Biochemist: The target is a DUF4183 domain-containing protein from Eubacteriales: MVREGDNKMALKLFKLAATAPAITDTNYYYTATAAITVASGASFQLSRTKWSTGSGGTPASFPAKSNGYYNLVVNGVLQQSVFYSVNTASNIHLLNPGTSSYTIPRSAPITLGLAKIDQNSVVIP

The starting design is an 85-residue minibinder: SKKEEVEDLFDEMEAHYKVLRKLREEGGDIEVQKKFAKGILKIRKKIERLLDELGEEGKDHRKRFKKSKHIEDVAKEVMKEPLNN

This is the structural model for those sequences.
Amino acid sequence: MVREGDNKMALKLFKLAATAPAITDTNYYYTATAAITVASGASFQLSRTKWSTGSGGTPASFPAKSNGYYNLVVNGVLQQSVFYSVNTASNIHLLNPGTSSYTIPRSAPITLGLAKIDQNSVVIP
Amino acid sequence: SKKEEVEDLFDEMEAHYKVLRKLREEGGDIEVQKKFAKGILKIRKKIERLLDELGEEGKDHRKRFKKSKHIEDVAKEVMKEPLNN
């Protein structure tokens, strides 16, 4: 009986590893209970305790983006990164680097999305 | 707690600093820059007061406060710049 190794042609027994990207999305939700006005050069704290996870509880922290990115969507509008900051241990701040104030209406949905890109080695037999 | 309040203030200060640096790089409006710089200075005063109240319990945060002095220096320089001529 002939085994694969016995017939070899120069079979190179090697492990071929390839990176397979995996994307995960995590979303956090905040609802403005009153209108929020952020004056030029000012900030407003979106307290961690008023955010919710997809399962309905409050987040213990906001994950670091690592090999990913945050998207903040306010009333359906994606925010430039200079208009907010995320503290993984505590809170999110809205910031206004513009020259005029802006207002988030009462009951406007605010969503923080985190897209993480994980790379795992895959051994191809 | 006062330790948590200090952490929040550091985060707020650092957020202001990131925006201030970007505005300076891009030539942003000096009046807006001064607003963020003034905010940094106010936040640092609040941090210092809380650290004084915490005493030894705030030792690690006091080290962080000292290590971040350059942020205060930048803010002070921005406050010295003339408004738009």
């Amino acid at each position: 009986m002939v085994r694969e190794g016995d017939n070899k042609m120069a079979l190179k027994l090697f492990k071929l590893a390839a990176t397979a990207p995996a994307i995960t999305d995590t979303n956090y939700y905040y609802t403005a209970t009153a209108a929020i006005t952020v004056a030029s050069g000012a900030s407003f704290q979106l307290s961690r305790t008023k955010w919710s996870t997809g399962s309905g509880g409050t987040p213990a922290s906001f994950p670091a983006k690592s090999n990913g990115y945050y998207n903040l969507v306010v009333n359906g509008v994606l925010q430039q990164s200079v208009f907010y900051s995320v503290n993984t241990a505590s809170n999110i701040h809205l910031l206004n680097p513009g020259t005029s104030s802006y207002t988030i209406p009462r009951s406007a949905p605010i969503t923080l999305g985190l897209a993480k890109i994980d790379q795992n080695s895959v051994v191809i037999p | 707690s006062k330790k948590e309040e200090v952490e929040d203030l550091f985060d707020e200060m650092e957020a202001h600093y990131k925006v201030l640096r970007k505005l300076r790089e891009e030539g942003g409006d000096i009046e807006v820059q001064k607003k963020f710089a003034k905010g940094i200075l106010k936040i640092r005063k609040k941090i210092e007061r809380l650290l004084d109240e915490l005493g030894e319990e705030g030792k690690d945060h006091r080290k962080r406060f000292k290590k971040s002095k350059h942020i205060e220096d930048v803010a002070k320089e921005v406050m010295k710049e003339p408004l738009n001529n």

Where do they meet?

Structural biologist: On the target's strands and adjoining loops. In binder helix 1, Asp8, Asp11 and Glu12 hydrogen-bond to a polar target patch comprising Ser43, Asn87, Ser90 and Asn91, while binder Ala15 and Val19 meet target Leu95. In binder helix 2, Val32, Lys35 and Phe36 cover the target around Gly41, Pro97 and Thr99. All structures and binding effects here come from computation, not measurement.

Biochemist: Call the best design so far the parent. Does replacing its valine 32 with serine improve complementarity with the target?

Structural biologist: No, predicted binding worsens sharply. Val32 rests against target Pro97 and Thr99, and with serine the binder cannot be placed reliably. A small polar side chain probably covers that surface poorly.

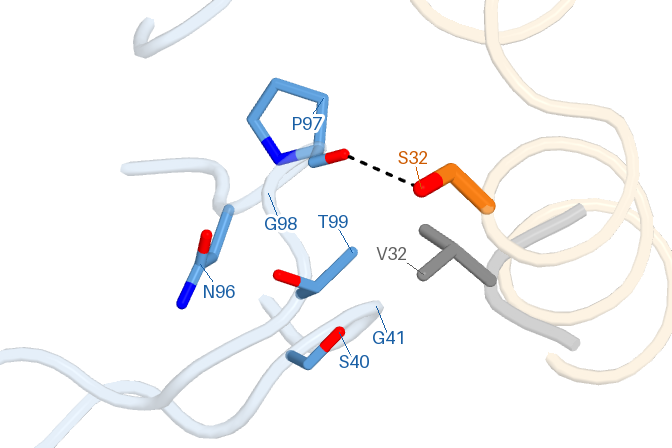
Valine 32 to serine near target Pro97 and Thr99, with the old side chain gray, the new one orange and target residues blue. Only one of the repeated predictions is pictured each time, with dashes for its possible hydrogen bonds; only those that persist from model to model count as bonds in the text.

Biochemist: Does the mutant with phenylalanine 10 to leucine and glutamate 12 to leucine lose or gain affinity?

Structural biologist: It gains a great deal of predicted affinity and becomes the parent. Leu12 gives up glutamate's hydrogen bond to target Ser43 but stays against target His93, whose ring may suit a nonpolar neighbor. Binder His16 and Phe36 gain contact with target Leu95, while binder Asp8 loses its bond to target Asn91. Position 10 has no steady target contact either way but could affect helix packing, so neither replacement gets sole credit.

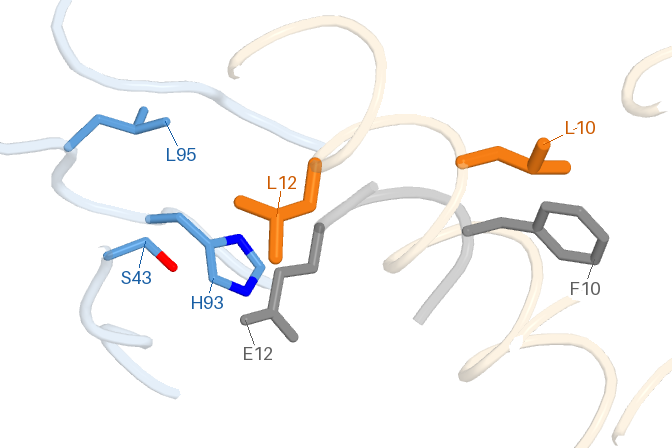
Glutamate 12 to leucine and phenylalanine 10 to leucine, with target Ser43, His93 and Leu95.

Biochemist: Is glutamate 7 to threonine with aspartate 11 to lysine an improvement or a regression over this parent?

Structural biologist: A predicted regression. Lys11 still touches target Asn87 but lacks aspartate's hydrogen bond to it. Glu7 grazes target Asn87 and Ala89, and Thr7 only the former. Either replacement, or their combined shift toward positive charge, could be responsible.

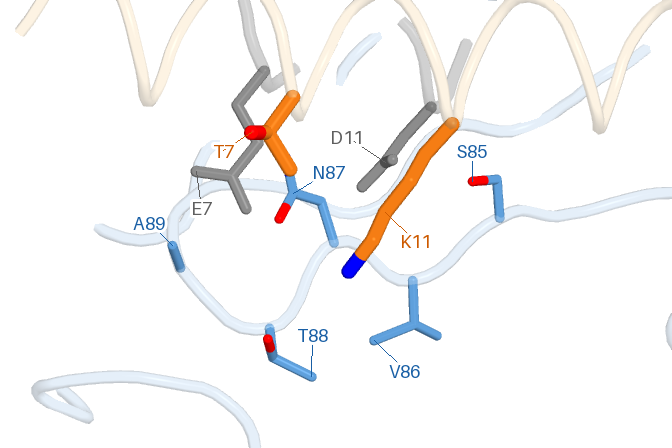
Aspartate 11 to lysine and glutamate 7 to threonine, with target Asn87 and Ala89.

Biochemist: Any binding benefit from valine 32 to serine on the current parent?

Structural biologist: None, it's again a large predicted liability. Valine's packing against target Pro97 and Thr99 fades to a light touch, and binder His16 leaves target Leu95. New hydrogen bonds from binder Asp8 and Lys35 to target Asn91 and Ser40, respectively, apparently cannot replace that nonpolar contact.

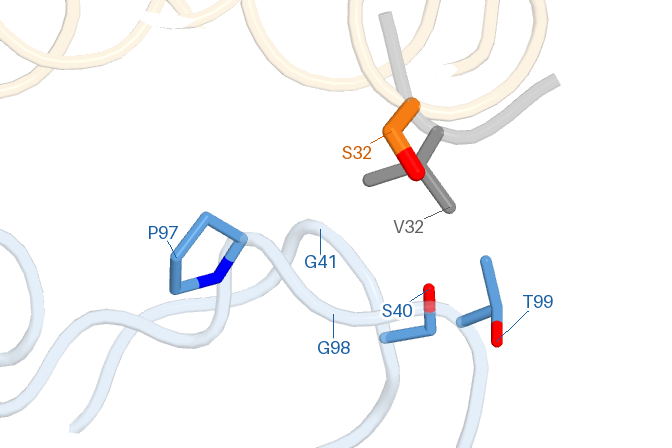
Valine 32 to serine, with target Ser40, Pro97, Gly98 and Thr99.

Biochemist: Does histidine 70 to tyrosine make this a weaker binder?

Structural biologist: No, predicted binding is about unchanged, and the parent stays. Neither ring, on helix 3, makes steady contact with the target. Binder Leu23 settles against target Pro97, without evident benefit.

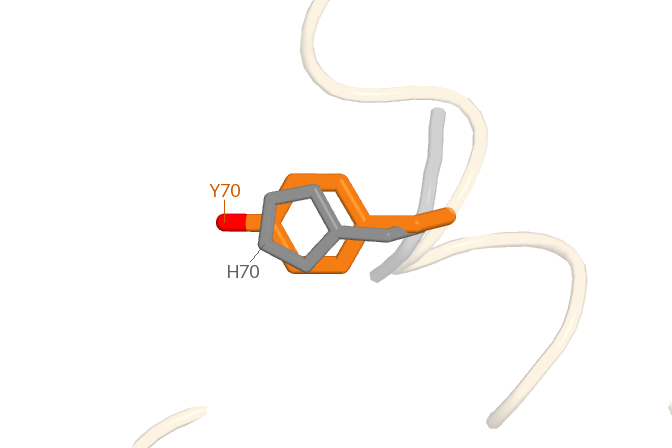
Histidine 70 to tyrosine, with no target residue near enough to draw.

Biochemist: Does aspartate 8 to glutamine with aspartate 29 to arginine improve the fit?

Structural biologist: No, modelled binding is far worse, with no dependable placement. In the parent, Asp8 hydrogen-bonds to target Ser90 and His93, and Asp29, in a binder loop, touches target Thr99. Both replacements add length and remove a negative charge, and their effects can't be separated.

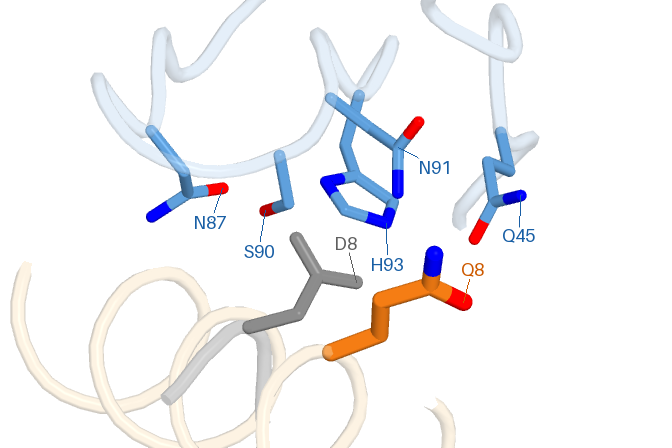
Aspartate 8 to glutamine, with target Ser90, Asn91 and His93.

Biochemist: Is affinity lost or gained with alanine 15 to leucine and leucine 23 to valine?

Structural biologist: Much is lost in the prediction. Ala15 touches target Leu95, whereas Leu15 also reaches target Phe83, Tyr84, Ser85 and His93. Position 23 only skims target Pro97 either way. Binder Asp11 loses its packing against target Asn87, so the added bulk may displace the helix despite making more contacts.

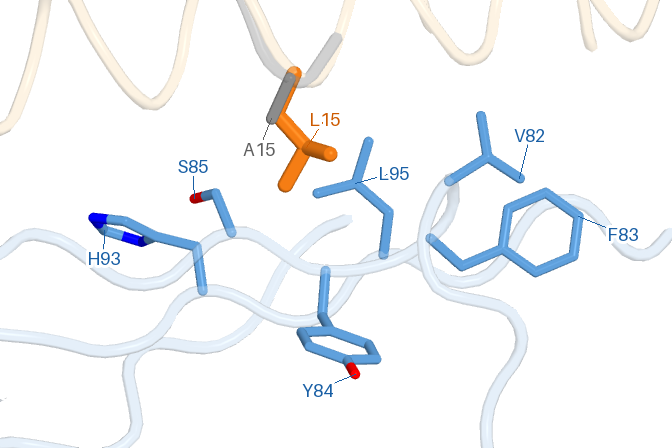
Alanine 15 to leucine, with target Phe83, Tyr84, Ser85, His93 and Leu95.

Biochemist: For binding, is leucine 12 to histidine with lysine 35 to leucine an improvement or a regression?

Structural biologist: A large computed regression. His12 keeps contact with target His93 and restores the hydrogen bond to target Ser43, while Leu35, like lysine, lies against target Gly41. Binder Leu23 gains target Pro97, but binder His16 loses target Leu95. A polar residue may suit position 12 poorly, though removing lysine's charge could also matter.

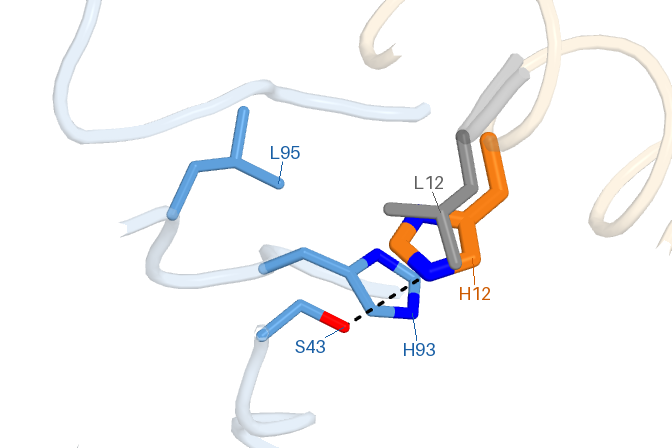
Leucine 12 to histidine, with target Ser43, His93 and Leu95.

Biochemist: Any benefit from aspartate 29 to serine with lysine 35 to aspartate?

Structural biologist: None, the pair is a predicted liability. Ser29 keeps only a trace of aspartate's contact with target Thr99. Asp35 still meets target Gly41, but with the charge reversed. The looser loop contact or the reversal might explain it.

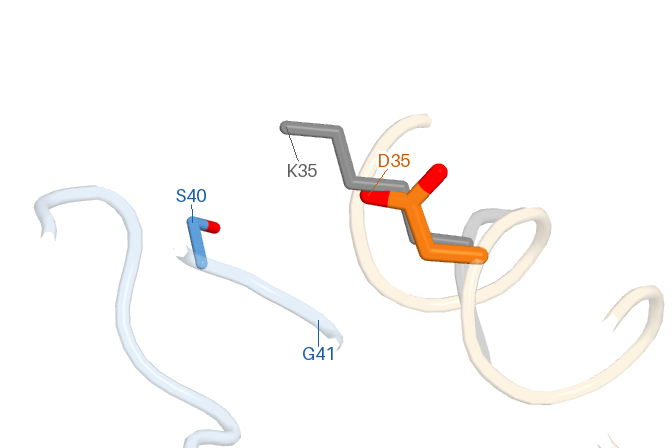
Lysine 35 to aspartate, with target Ser40 and Gly41.

Biochemist: Do histidine 16 to lysine and valine 19 to isoleucine weaken binding?

Structural biologist: No, it's predicted to be about level, so neither is kept. Lys16 largely lets go of target Leu95, as does binder Phe36, while Ile19 turns valine's glancing contact with that leucine into real packing. Binder Asp8 also bonds to target Asn91. The gains and losses seem to cancel.

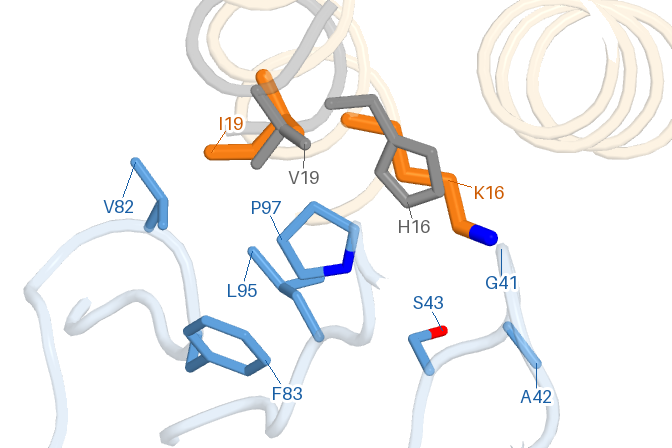
Valine 19 to isoleucine and histidine 16 to lysine, with target Val82, Leu95 and Pro97.

Biochemist: Does aspartate 11 to valine with aspartate 29 to glutamate improve complementarity?

Structural biologist: No, computed binding worsens. Val11 touches target Asn87 but cannot form aspartate's hydrogen bond. Glu29 keeps the contact with target Thr99, and binder Leu23 gains target Pro97. Valine may be unhelpful bulk beside a polar residue, though the longer glutamate could contribute.

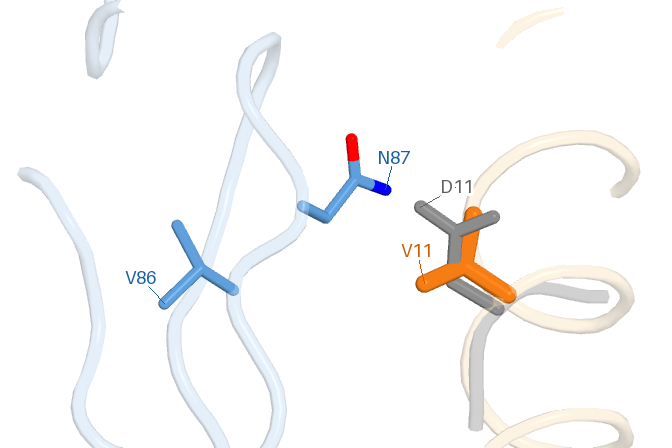
Aspartate 11 to valine, with target Val86 and Asn87.

Biochemist: Does the mutant with glutamate 7 to alanine and phenylalanine 36 to isoleucine lose or gain affinity?

Structural biologist: It loses predicted affinity. The Phe36 ring spans target Gly41, Leu95, Asn96 and Pro97, whereas isoleucine reaches only the glycine. Ala7 gives up just faint contacts with target Asn87 and Ala89, so the missing ring is the likelier cause, though it isn't isolated.

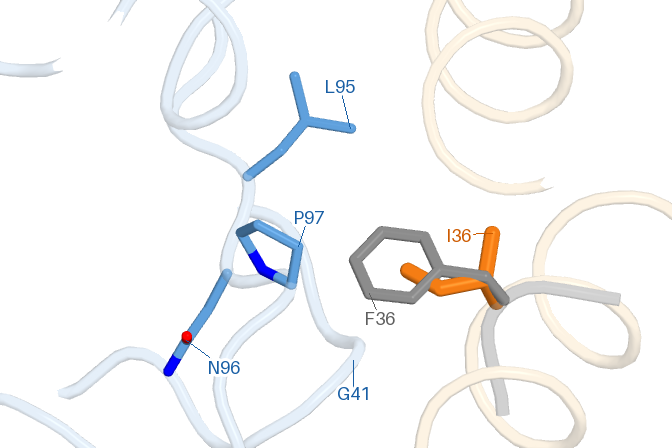
Phenylalanine 36 to isoleucine, with target Gly41, Leu95, Asn96 and Pro97.

Biochemist: And leucine 12 to methionine with valine 32 to alanine: improvement or regression?

Structural biologist: A severe predicted regression, with no trustworthy bound arrangement. The parent's Leu12 sits on target His93, and its Val32 on target Pro97 and Thr99, so both helices are affected. Alanine, like serine, may be too small at position 32.

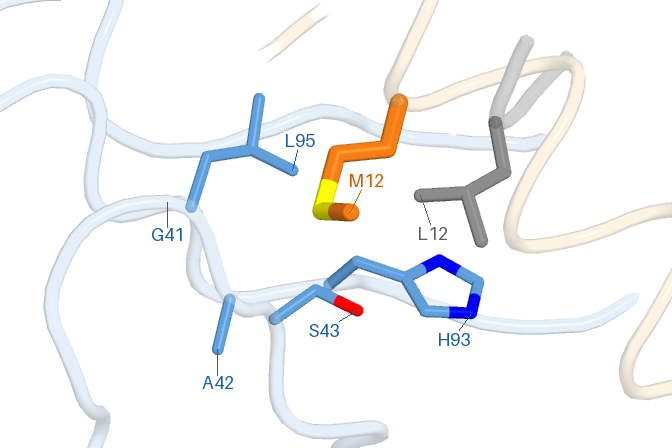
Leucine 12 to methionine, with target Gly41, Ser43, His93 and Leu95.

Biochemist: Any benefit from glutamate 7 to glutamine with phenylalanine 36 to tyrosine?

Structural biologist: None, modelled binding falls. Tyr36 hydrogen-bonds to the backbone of target Ala42 and Asn96 but loses phenylalanine's packing against target Leu95 and Pro97. Binder His16 also leaves that leucine, and Gln7 drops glutamate's faint contacts. The hydroxyl may pull the ring away from its nonpolar partners.

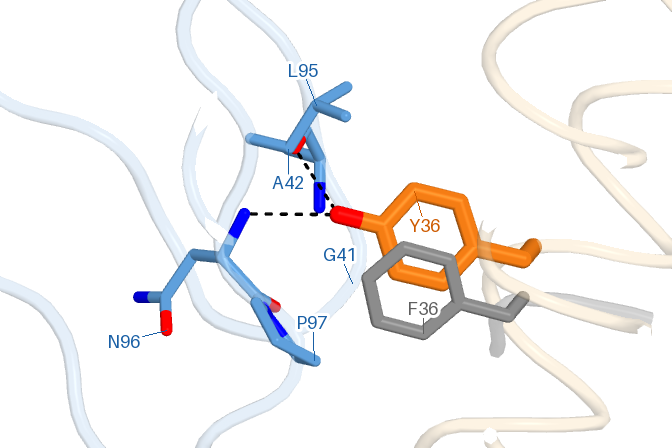
Phenylalanine 36 to tyrosine, with target Ala42, Leu95, Asn96 and Pro97.

Biochemist: Does leucine 12 to methionine alone make a weaker binder?

Structural biologist: Yes, weaker in the prediction. Both side chains touch target His93, but binder His16 loses target Leu95 while binder Leu23 gains target Pro97. Methionine is nonpolar too, so leucine's compact, branched shape seems to matter.

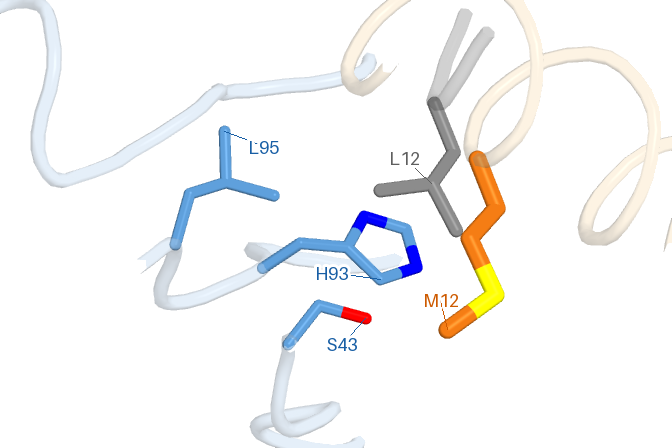
Leucine 12 to methionine, with target Ser43, His93 and Leu95.

Biochemist: Does aspartate 8 to glutamate with alanine 15 to glycine improve the interface?

Structural biologist: No, predicted binding worsens. Glu8 keeps the hydrogen bonds to target Ser90 and His93 and adds target Asn91, while binder Asp11 and Lys35 gain bonds to target Ser85 and Ser40. But Gly15 scarcely reaches target Leu95, and binder His16 loses it. Uncovering that leucine may outweigh the polar gains.

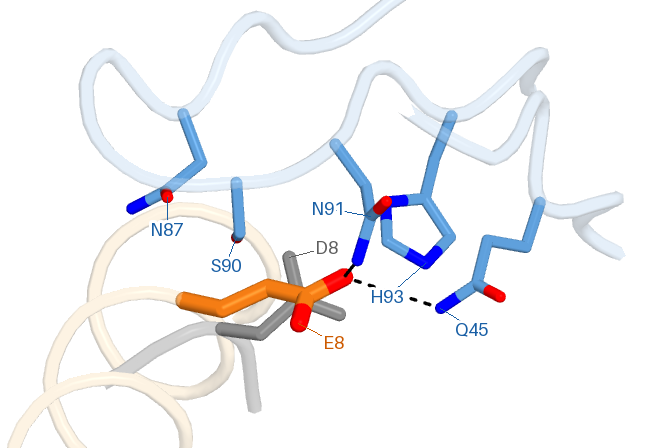
Aspartate 8 to glutamate, with target Asn87, Ser90, Asn91 and His93.

Biochemist: With aspartate 8 to histidine and valine 19 to phenylalanine, does affinity fall or rise?

Structural biologist: It's predicted to fall steeply, and the binder's position becomes uncertain. Asp8 bonds to target Ser90 and His93 in the parent, while Val19 brushes target Val82, Leu95 and Pro97. Either new ring might crowd the interface, but there are no reliable contacts to confirm that.

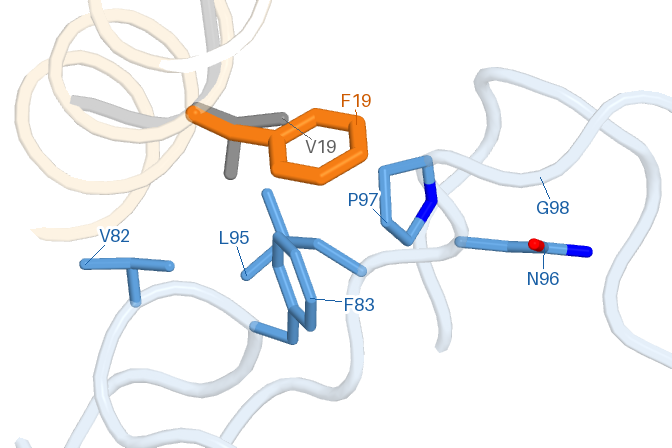
Valine 19 to phenylalanine, laid onto the parent's pose, with target Val82, Leu95 and Pro97.

Biochemist: Is aspartate 8 to asparagine with leucine 12 to isoleucine a step forward or back?

Structural biologist: A long step back in modelled binding. Asn8 bonds to target Gln45 and Asn91 instead of target Ser90 and His93. Ile12 still touches that histidine, but binder His16 and Phe36 both lose target Leu95. Even conservative changes in charge and branching may shift how the helices sit.

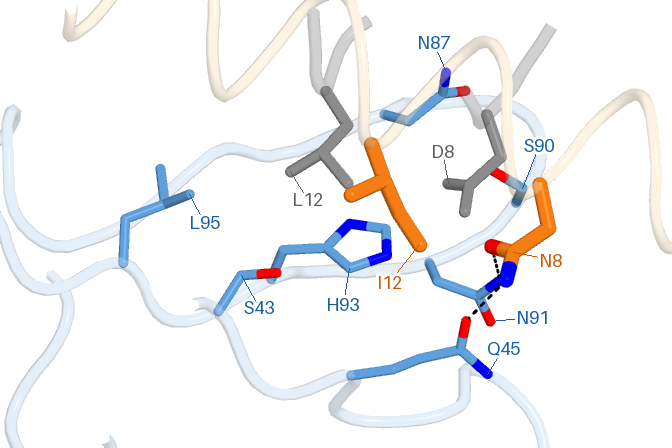
Aspartate 8 to asparagine and leucine 12 to isoleucine, with target Gln45, Ser90, Asn91 and His93.

Biochemist: Any binding benefit from aspartate 11 to glycine?

Structural biologist: Yes, a predicted benefit, and this mutant becomes the parent. Gly11 loses the hydrogen bond to target Asn87 and hardly touches it. Binder Glu7 takes over, making hydrogen bonds to that asparagine, including through backbone, and resting against target Ala89. Removing the side chain may allow a closer approach that aspartate, lysine and valine obstruct.

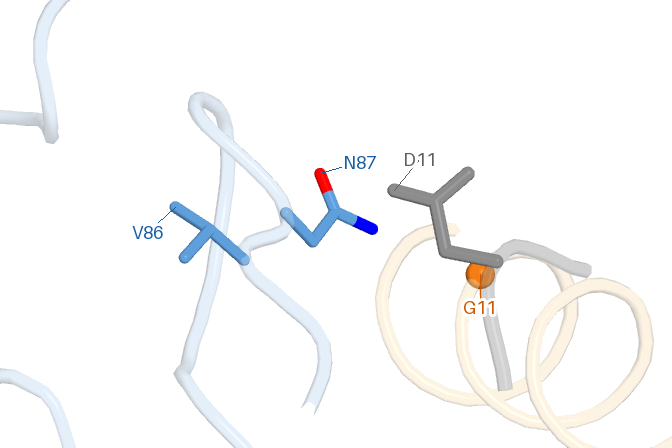
Aspartate 11 to glycine, with target Val86 and Asn87.

Biochemist: Which design is best overall?

Structural biologist: The one carrying phenylalanine 10 to leucine, aspartate 11 to glycine and glutamate 12 to leucine. Its predicted binding is far better than the starting design's, and its interface is modelled confidently.

Its sequence is: SKKEEVEDLLGLMEAHYKVLRKLREEGGDIEVQKKFAKGILKIRKKIERLLDELGEEGKDHRKRFKKSKHIEDVAKEVMKEPLNN

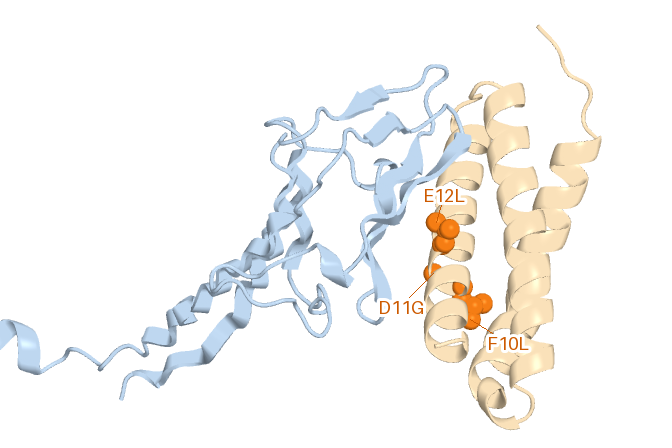
The final complex, with the target pale blue, the binder pale orange and side chains that differ from the start as orange spheres.

Biochemist: So what does this target want from a binder?

Structural biologist: The predictions favor closely fitted packing over target His93, Leu95, Pro97 and Thr99. On the binder, that means leucine at 12, a small alanine at 15, valine at 32 and a phenylalanine ring at 36, supported by His16 and Val19. At the polar end, they favor binder Glu7 bonding to target Asn87, glycine at 11 apparently making room, and binder Asp8 bonding to target Gln45, Ser90 and Asn91.

They disfavor serine at binder position 32 and methionine at 12. Less certainly, because those replacements come in pairs, they disfavor resizing Ala15 or replacing Asp8, Asp29, Lys35 or Phe36. Extra hydrogen bonds don't appear to pay when they cost packing against target Leu95 and Pro97.